# Changing an antibody Fv against a helix-turn-helix regulator

The target was a helix-turn-helix transcriptional regulator from Roseobacteraceae.

Target sequence: MCRCTFAEMKEFAMQAKTYSIDEFCSVFGLSRSSYYRLRKAGAGPRVAKIGGRVVVPAAVADKWLAQRTEAST

Starting Fv, numbered sequentially along each chain: VH: QVQLVQSGAEVKKPGSSVKVSCKASGYTFTNRYMHWVRQAPGQGLEWIGYIYPKDGETEYNQNFKDKATITADESTNTAYMELSSLRSEDTAFYFCARLFGEDRYWGQGTTVTVSS VL: DIQLTQSPSSLSASVGDRVTMSCKSSQSIYVSEYNINFLAWYQQKPGKAPKLLIYWADLLASGVPSRFSGSGSGTDFTLTISSLQPEDIATYYCHQVVRGSTFGGGTKLEIK

Computed backbone of the complex, before any changes:
Amino acid sequence: MCRCTFAEMKEFAMQAKTYSIDEFCSVFGLSRSSYYRLRKAGAGPRVAKIGGRVVVPAAVADKWLAQRTEAST
Amino acid sequence: QVQLVQSGAEVKKPGSSVKVSCKASGYTFTNRYMHWVRQAPGQGLEWIGYIYPKDGETEYNQNFKDKATITADESTNTAYMELSSLRSEDTAFYFCARLFGEDRYWGQGTTVTVSS
Amino acid sequence: DIQLTQSPSSLSASVGDRVTMSCKSSQSIYVSEYNINFLAWYQQKPGKAPKLLIYWADLLASGVPSRFSGSGSGTDFTLTISSLQPEDIATYYCHQVVRGSTFGGGTKLEIK
């Protein structure tokens, strides 16, 4: 029996901006192979699994990019 | 651009009721939860409840189930909170708020004072 | 229902100090499907609405100075100010919205 629809999760589902892996790669200028190399190295963004789909929340992607920019030295 | 504008300060006698309004603009009113939060003088923030205006879904803090009634009017983009059987302990600053992710917006607050 | 316990209830520190404060949840607020801890930190000054500092446990809100950071997972969360500034005098609240909504009791921060 499902009791799992809380306000925050419902609003996440309705209004949070997310990228599919393909969208993330396109927006951030990565090939799919580069993405999977980063993920294997533990350097990829955190991902969510929503309805069986793997997505990157846009806010998480932005933080991920900012952290990599700061670490480029 | 998102604005939540609340009704003005209220002075009430014990046993009466008050209805505070929160007029929303700058977004689609029906598609976001609207929360109500109070803060008694010198005290912390206390969540009262929320409404989802599209379908009228509400949830209340158990401490407020017999005190507060939250409603919404889609035609005027306005949420309401009514407090019944007012007591001196209900003297507080009352906020309406959107509370999701980074999209968190607070009304300016409404003072409700309950005194004899 | 979920209780949030903040500690200490008040704290005093000097400008330039590293300041930490704690929020402990009676139940986990990590949602594994989303890989998110749905915890926020607010700063509030007298007579003002709360100002969002941190959301989803560790994301800095726009316009908030980088000296503020959030960490933790599950039930134990920390707000850190890396170098305290005079304008950081305020009360700080943690906030969850996984099940209903709950605010912590607050940590009042003062300058020595």

All structures and outcomes here were computed, with the effect of each change inferred from a modelled complex rather than measured.

## 1. Heavy-chain F100M

Heavy-chain F100M was expected to enhance affinity. In CDR-H3, phenylalanine had rested against target E8, E11, F12 and Q15. Methionine kept E8 and E11 and reached A7 in place of the others, while heavy-chain R32 gained a salt bridge to E11. A flexible side chain may have fitted this helical surface better than a rigid ring. The mutant became the template, the design on which further changes were made.

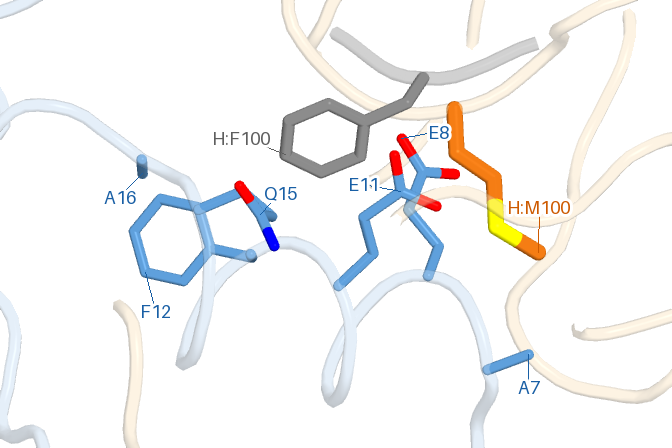
Heavy-chain F100M, with the old side chain in gray, the new one in orange, and target residues including A7, E8, E11 and F12 in blue. Only one of the repeated predictions is pictured each time, with dashes for its possible hydrogen bonds; the text goes by what most predictions agree on, which may be fewer bonds.

## 2. Heavy-chain Y50S and R104Y

Combining heavy-chain Y50S and R104Y gave a mutant that ranked far lower. In the template, Y50 of CDR-H2 touched target A7, and R104 of CDR-H3 formed a salt bridge with E8. The mutant could not be placed reliably on the target. Losing either the ring or the charge might have been responsible, and both changes were dropped.

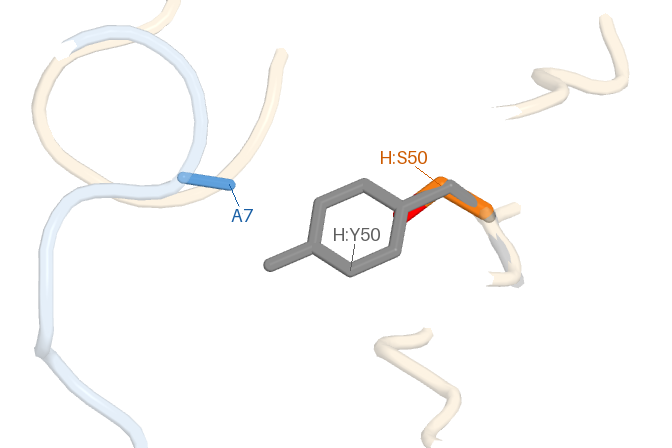
Heavy-chain Y50S beside target A7, with the mutant laid onto the template's pose.

## 3. Light-chain S101V

With light-chain S101V, the design ranked higher. The CDR-L3 serine had made no lasting contact, whereas valine met target C4, a plausible partner for a small nonpolar group. Heavy-chain E59 also gained a salt bridge to target R3, although heavy-chain R104 lost its bridge to E8. The change was carried forward.

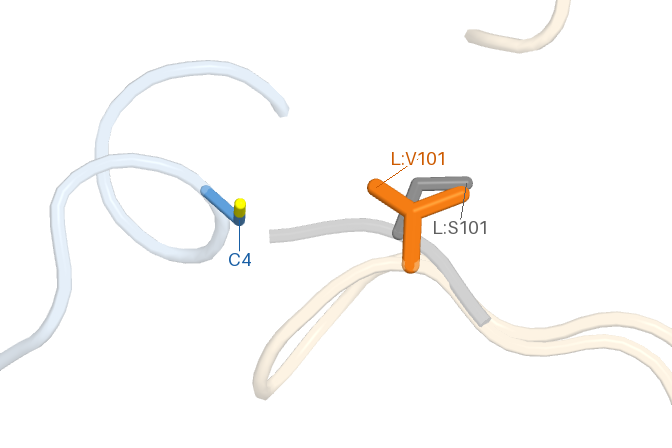
Light-chain S101V beside target C4.

## 4. Heavy-chain Y50D and light-chain D58F

Heavy-chain Y50D together with light-chain D58F was expected to reduce affinity sharply. Y50 had contacted target C4 and A7 and hydrogen-bonded to the R3 backbone. D58, in CDR-L2, had formed salt bridges with target R46 and K63. The pair put a charge beside nonpolar residues and removed one beside basic residues, so either could have hurt. No dependable pose emerged, and the template stayed.

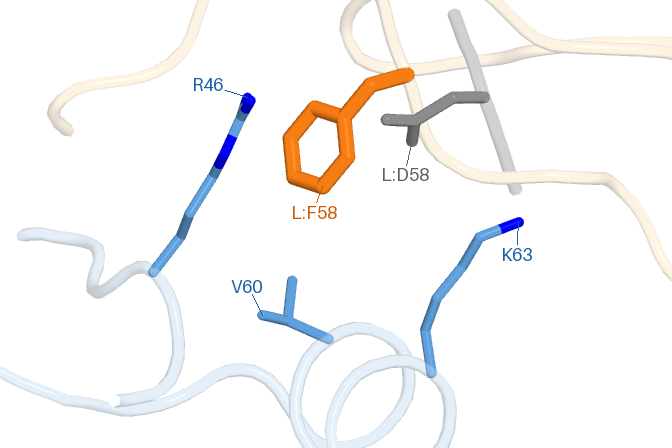
Light-chain D58F with target R46, V60 and K63.

## 5. Light-chain R99M

Light-chain R99M left the ranking essentially unchanged. The CDR-L3 arginine only grazed target C2 and T5, and methionine only grazed T5. The positive charge therefore seemed dispensable at this edge of the interface. The change was not adopted.

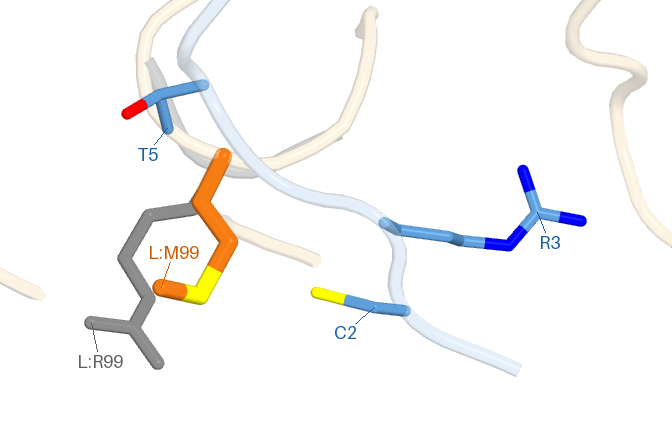
Light-chain R99M near target C2, R3 and T5.

## 6. Light-chain N35L

The light-chain N35L mutant ranked lower. In CDR-L1, asparagine had lain against target R46, while leucine moved along to V47 and the strand residues A48 and K49. Elsewhere, heavy-chain R32 lost its hydrogen bond to Q15 and heavy-chain Y50 left A7, though other contacts formed. Accommodating leucine may have disturbed the wider fit, and N35 was retained.

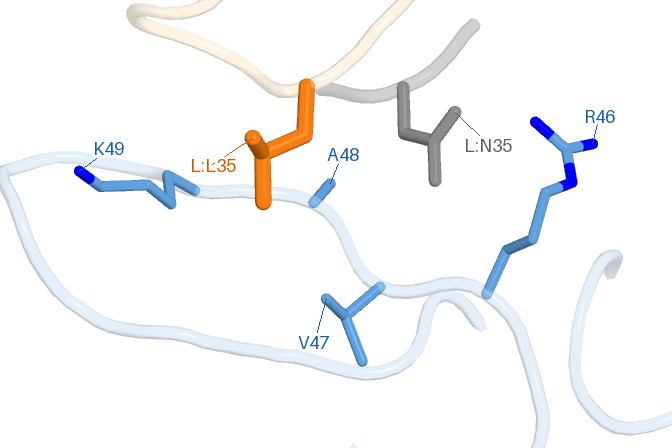
Light-chain N35L with target R46, V47, A48 and K49.

## 7. Heavy-chain Y50F

Predicted affinity held steady with heavy-chain Y50F. Removing the hydroxyl eliminated the hydrogen bond to the target's R3 backbone, but the ring still lay against C4 and A7 and also touched R3. Heavy-chain W47 gained contact with C4. The hydroxyl apparently mattered little as long as the ring remained. The template kept tyrosine.

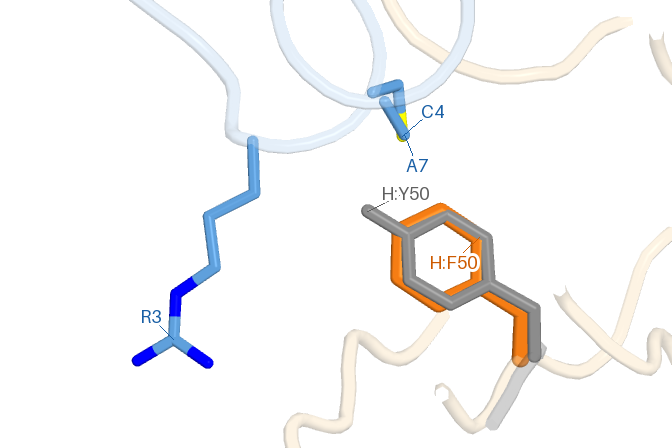
Heavy-chain Y50F with target R3, C4 and A7.

## 8. Heavy-chain R32H

Heavy-chain R32H was expected to reduce affinity. The CDR-H1 arginine had formed a salt bridge with target E11 and a hydrogen bond with Q15. Histidine touched both residues but hydrogen-bonded only to E11, and contacts with R3 and K10 were lost elsewhere. Being shorter and mostly uncharged, histidine was probably a poorer partner for this polar part of the helix. R32 stayed.

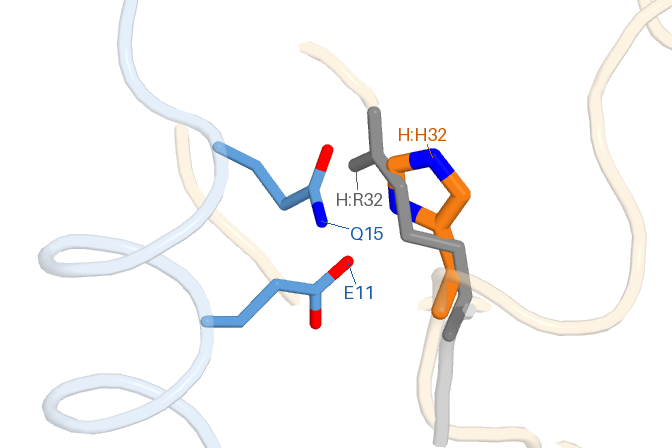
Heavy-chain R32H with target E11 and Q15.

## 9. Light-chain F38W

A steep fall in rank followed light-chain F38W. The CDR-L1 phenylalanine had sat against target E8 and F12, a helical turn apart. Tryptophan may have been too large for that space, though the mutant's pose was too uncertain to show this. The change was discarded.

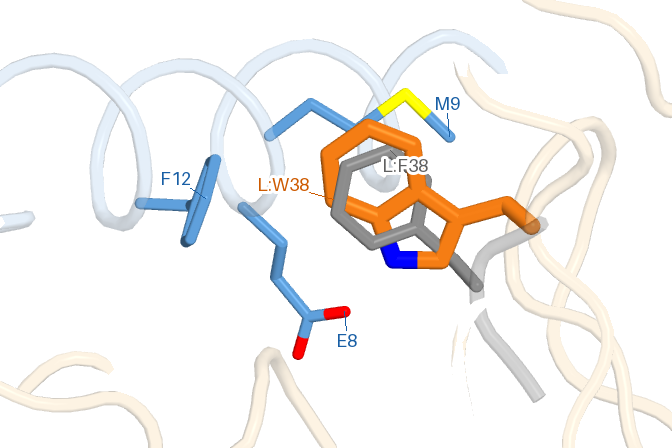
Light-chain F38W with target E8, M9 and F12.

## 10. Light-chain R99S

Light-chain R99S ranked below the template. Serine brushed target T5, much as methionine had, where arginine had brushed both C2 and T5. These faint contacts did not explain the drop. Since methionine was tolerated, side-chain length may have mattered more than charge. R99 remained.

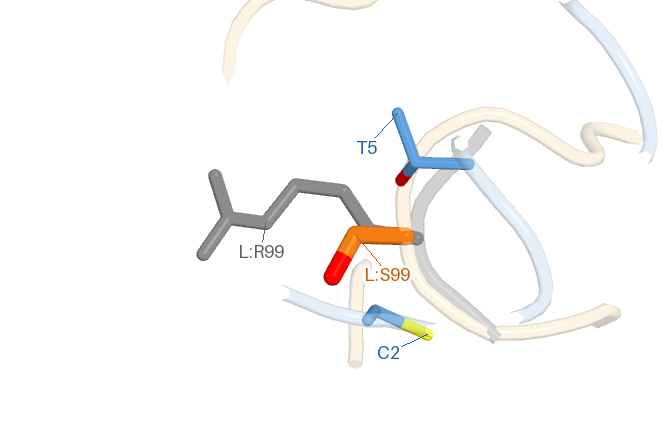
Light-chain R99S near target C2 and T5.

## 11. Heavy-chain G101K and light-chain Y34R

The mutant carrying heavy-chain G101K and light-chain Y34R ranked far lower. G101 in CDR-H3 had lain at the fringe of target E8 and E11. Y34 in CDR-L1 had bridged helix residues M9 and F12 and strand residues A48, K49 and I50. Lysine might have crowded the loop, or arginine might have suited that largely nonpolar patch poorly. No reliable complex was obtained, and neither change was kept.

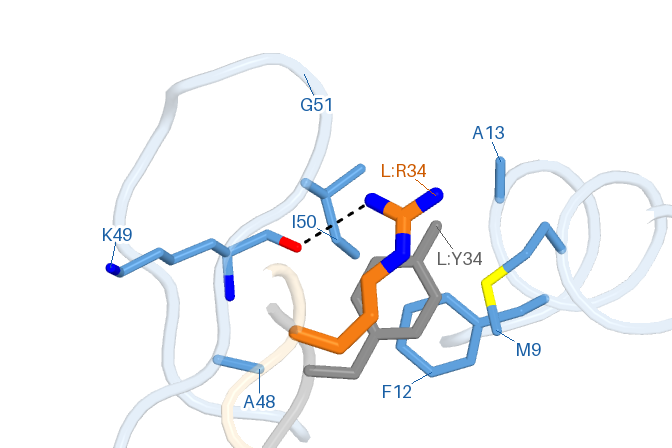
Light-chain Y34R with target residues including M9, F12, A48, K49 and I50.

## 12. Light-chain V98T

Light-chain V98T made no appreciable difference to the ranking. The CDR-L3 valine had hydrogen-bonded to target T5 through its backbone, whereas the similarly shaped threonine made only marginal contact. The contacts did not reveal why losing those bonds cost nothing. The template was unchanged.

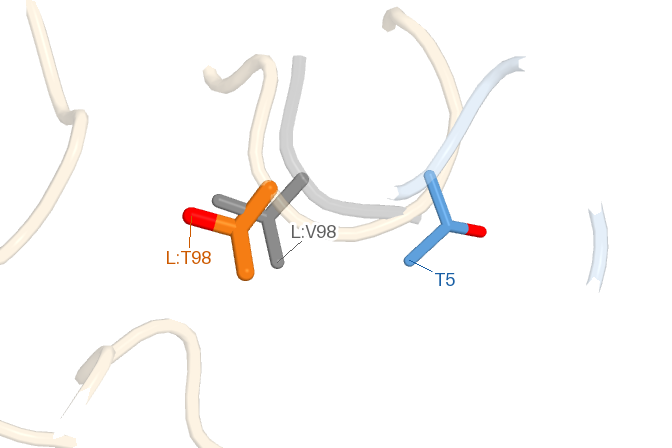
Light-chain V98T beside target T5.

## 13. Light-chain L59I

Light-chain L59I was expected to enhance affinity. In CDR-L2, leucine had touched A59 and K63 on a later helix of the target, and isoleucine added V60. Light-chain W56 also reached P57 and V60, and heavy-chain E102 hydrogen-bonded to the K17 backbone. Light-chain D58 lost its salt bridge to K63, but closer nonpolar packing may have outweighed that. This mutant became the template.

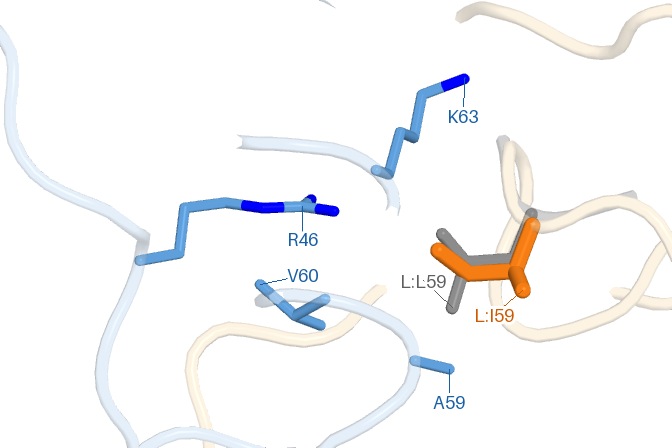
Light-chain L59I with target R46, A59, V60 and K63.

## 14. Light-chain V31I and Y34F

Light-chain V31I and Y34F together raised the design's rank. Both lay in CDR-L1, where isoleucine kept valine's contact with target M9. Phenylalanine retained M9, F12, A48 and K49, but gave up I50 and tyrosine's hydrogen bond to the M9 backbone. Target K10 gained a hydrogen bond from heavy-chain Y33 and a salt bridge from heavy-chain E57, while light-chain V101 left C4. A more hydrophobic surface around M9 may have helped, but neither change could be credited alone. Both were carried forward.

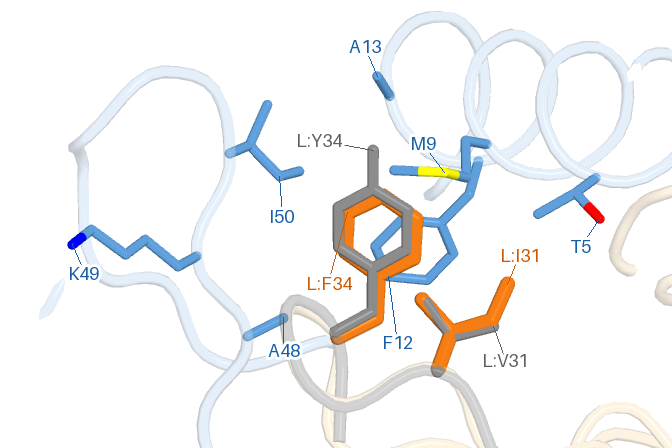
Light-chain V31I and Y34F with target residues including M9, F12, A48 and K49.

## 15. Heavy-chain Y52K and light-chain N35D

Pairing heavy-chain Y52K with light-chain N35D was expected to reduce affinity greatly. The CDR-H2 tyrosine had leaned on target K10, but lysine only skimmed M14, and heavy-chain Y33 also lost its packing against K10. Aspartate touched target R46 just as asparagine had. Repulsion between the new lysine and K10 was one possible cause, though the changes were not tested separately. Both were dropped.

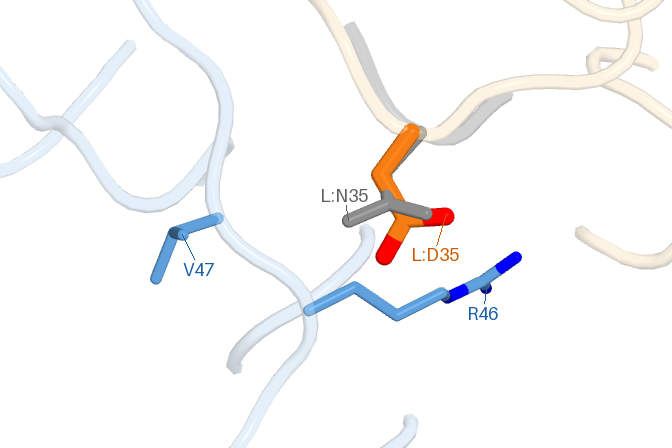
Light-chain N35D with target R46 and V47.

## 16. Heavy-chain Y52L and light-chain I31L

Heavy-chain Y52L with light-chain I31L ranked lower. Heavy-chain L52 hardly reached target K10, against which tyrosine had rested, and light-chain L31 switched from M9 to T5. Light-chain F34 also lost A48 and K49, and heavy-chain R32 lost its hydrogen bond to Q15. Both new side chains were hydrophobic, so shape seemed to matter at one or both positions. The template stood.

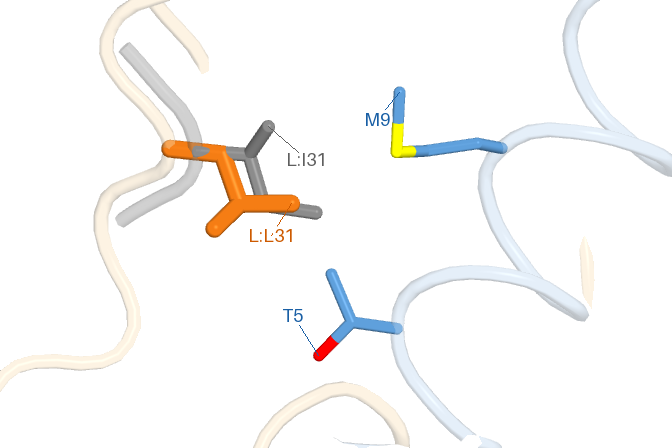
Light-chain I31L with target T5 and M9.

## 17. Light-chain F38I

Light-chain F38I sent the design far down the ranking. Isoleucine kept target E8 but lost F12, and light-chain F34 lost K49. New heavy-chain contacts with E8 and E11 did not compensate. Since tryptophan had also fared badly, the site appeared to need phenylalanine's particular size and flat shape. F38 was retained.

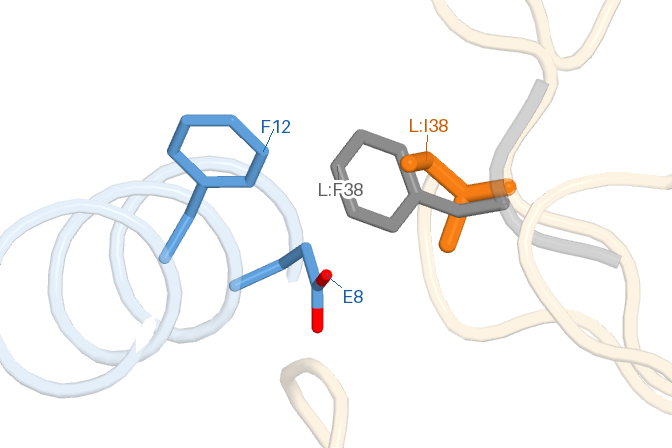
Light-chain F38I with target E8 and F12.

## 18. Heavy-chain Y50I

For heavy-chain Y50I, a large reduction in affinity was predicted. Tyrosine had covered target C4 and A7, whereas isoleucine touched C4 and T5 in a shifted pose. Heavy-chain Y33 moved to C4 and E8, losing its hydrogen bond to K10, and heavy-chain R32 left Q15. Given that phenylalanine was tolerated, an aromatic ring here probably helped hold the binder in register. The change was not kept.

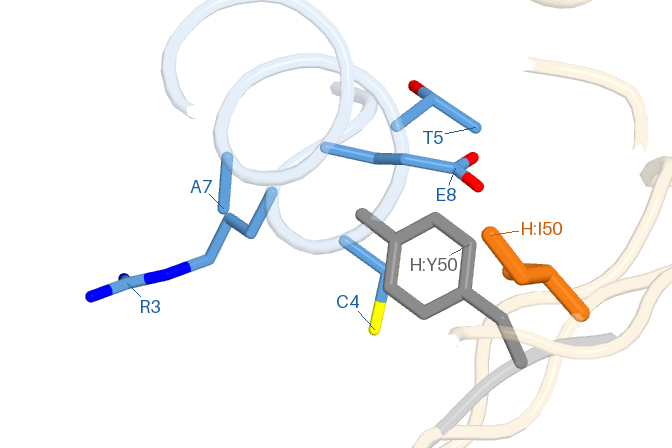
Heavy-chain Y50I with target R3, C4, T5, A7 and E8.

## The final design and what the target favored

The best design came from mutant 14 and ranked far above the start, with a confidently predicted interface. It carried heavy-chain F100M and light-chain V31I, Y34F, L59I and S101V.

Final sequence: VH: QVQLVQSGAEVKKPGSSVKVSCKASGYTFTNRYMHWVRQAPGQGLEWIGYIYPKDGETEYNQNFKDKATITADESTNTAYMELSSLRSEDTAFYFCARLMGEDRYWGQGTTVTVSS VL: DIQLTQSPSSLSASVGDRVTMSCKSSQSIYISEFNINFLAWYQQKPGKAPKLLIYWADILASGVPSRFSGSGSGTDFTLTISSLQPEDIATYYCHQVVRGVTFGGGTKLEIK

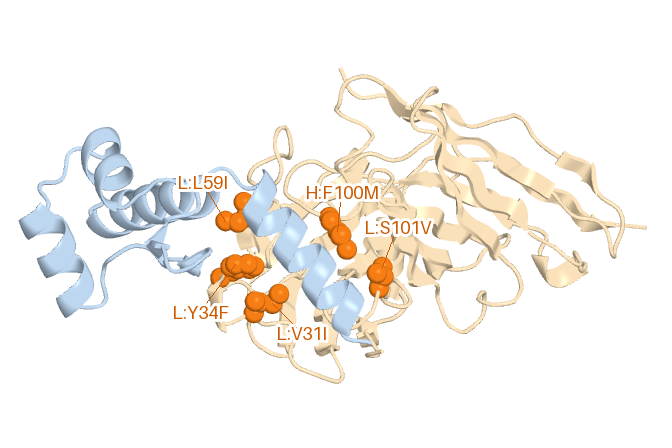
The final complex, with the target in pale blue, the binder in pale orange, and side chains that differ from the start as orange spheres.

The predictions favored a binder that covered the target's N-terminal helix with well-fitted nonpolar side chains. These included an aromatic ring at heavy-chain 50 over C4 and A7, methionine at heavy-chain 100 along A7, E8 and E11, and phenylalanine at light-chain 38 against E8 and F12. Light-chain I31 and F34, favored as a pair, covered M9, with F34 extending to the strand at A48 and K49. Light-chain I59, alongside W56, suited the second helical patch around V60. Valine was preferred to serine at light-chain 101, although its C4 contact did not persist.

The polar residues of the N-terminal helix were best met by complementary partners. Arginine at heavy-chain 32 engaged E11 and Q15, while heavy-chain E57, Y33 and Y52 gathered around K10.

The predictions argued against resizing light-chain F38, removing the ring at heavy-chain 50, or introducing histidine at heavy-chain 32, leucine at light-chain 35 or serine at light-chain 99. Every mutant that replaced an interface tyrosine with a charged residue also ranked far lower, though each carried a second change. Overall, they favored modest adjustments of nonpolar shape that left the aromatic anchors and the pose in place.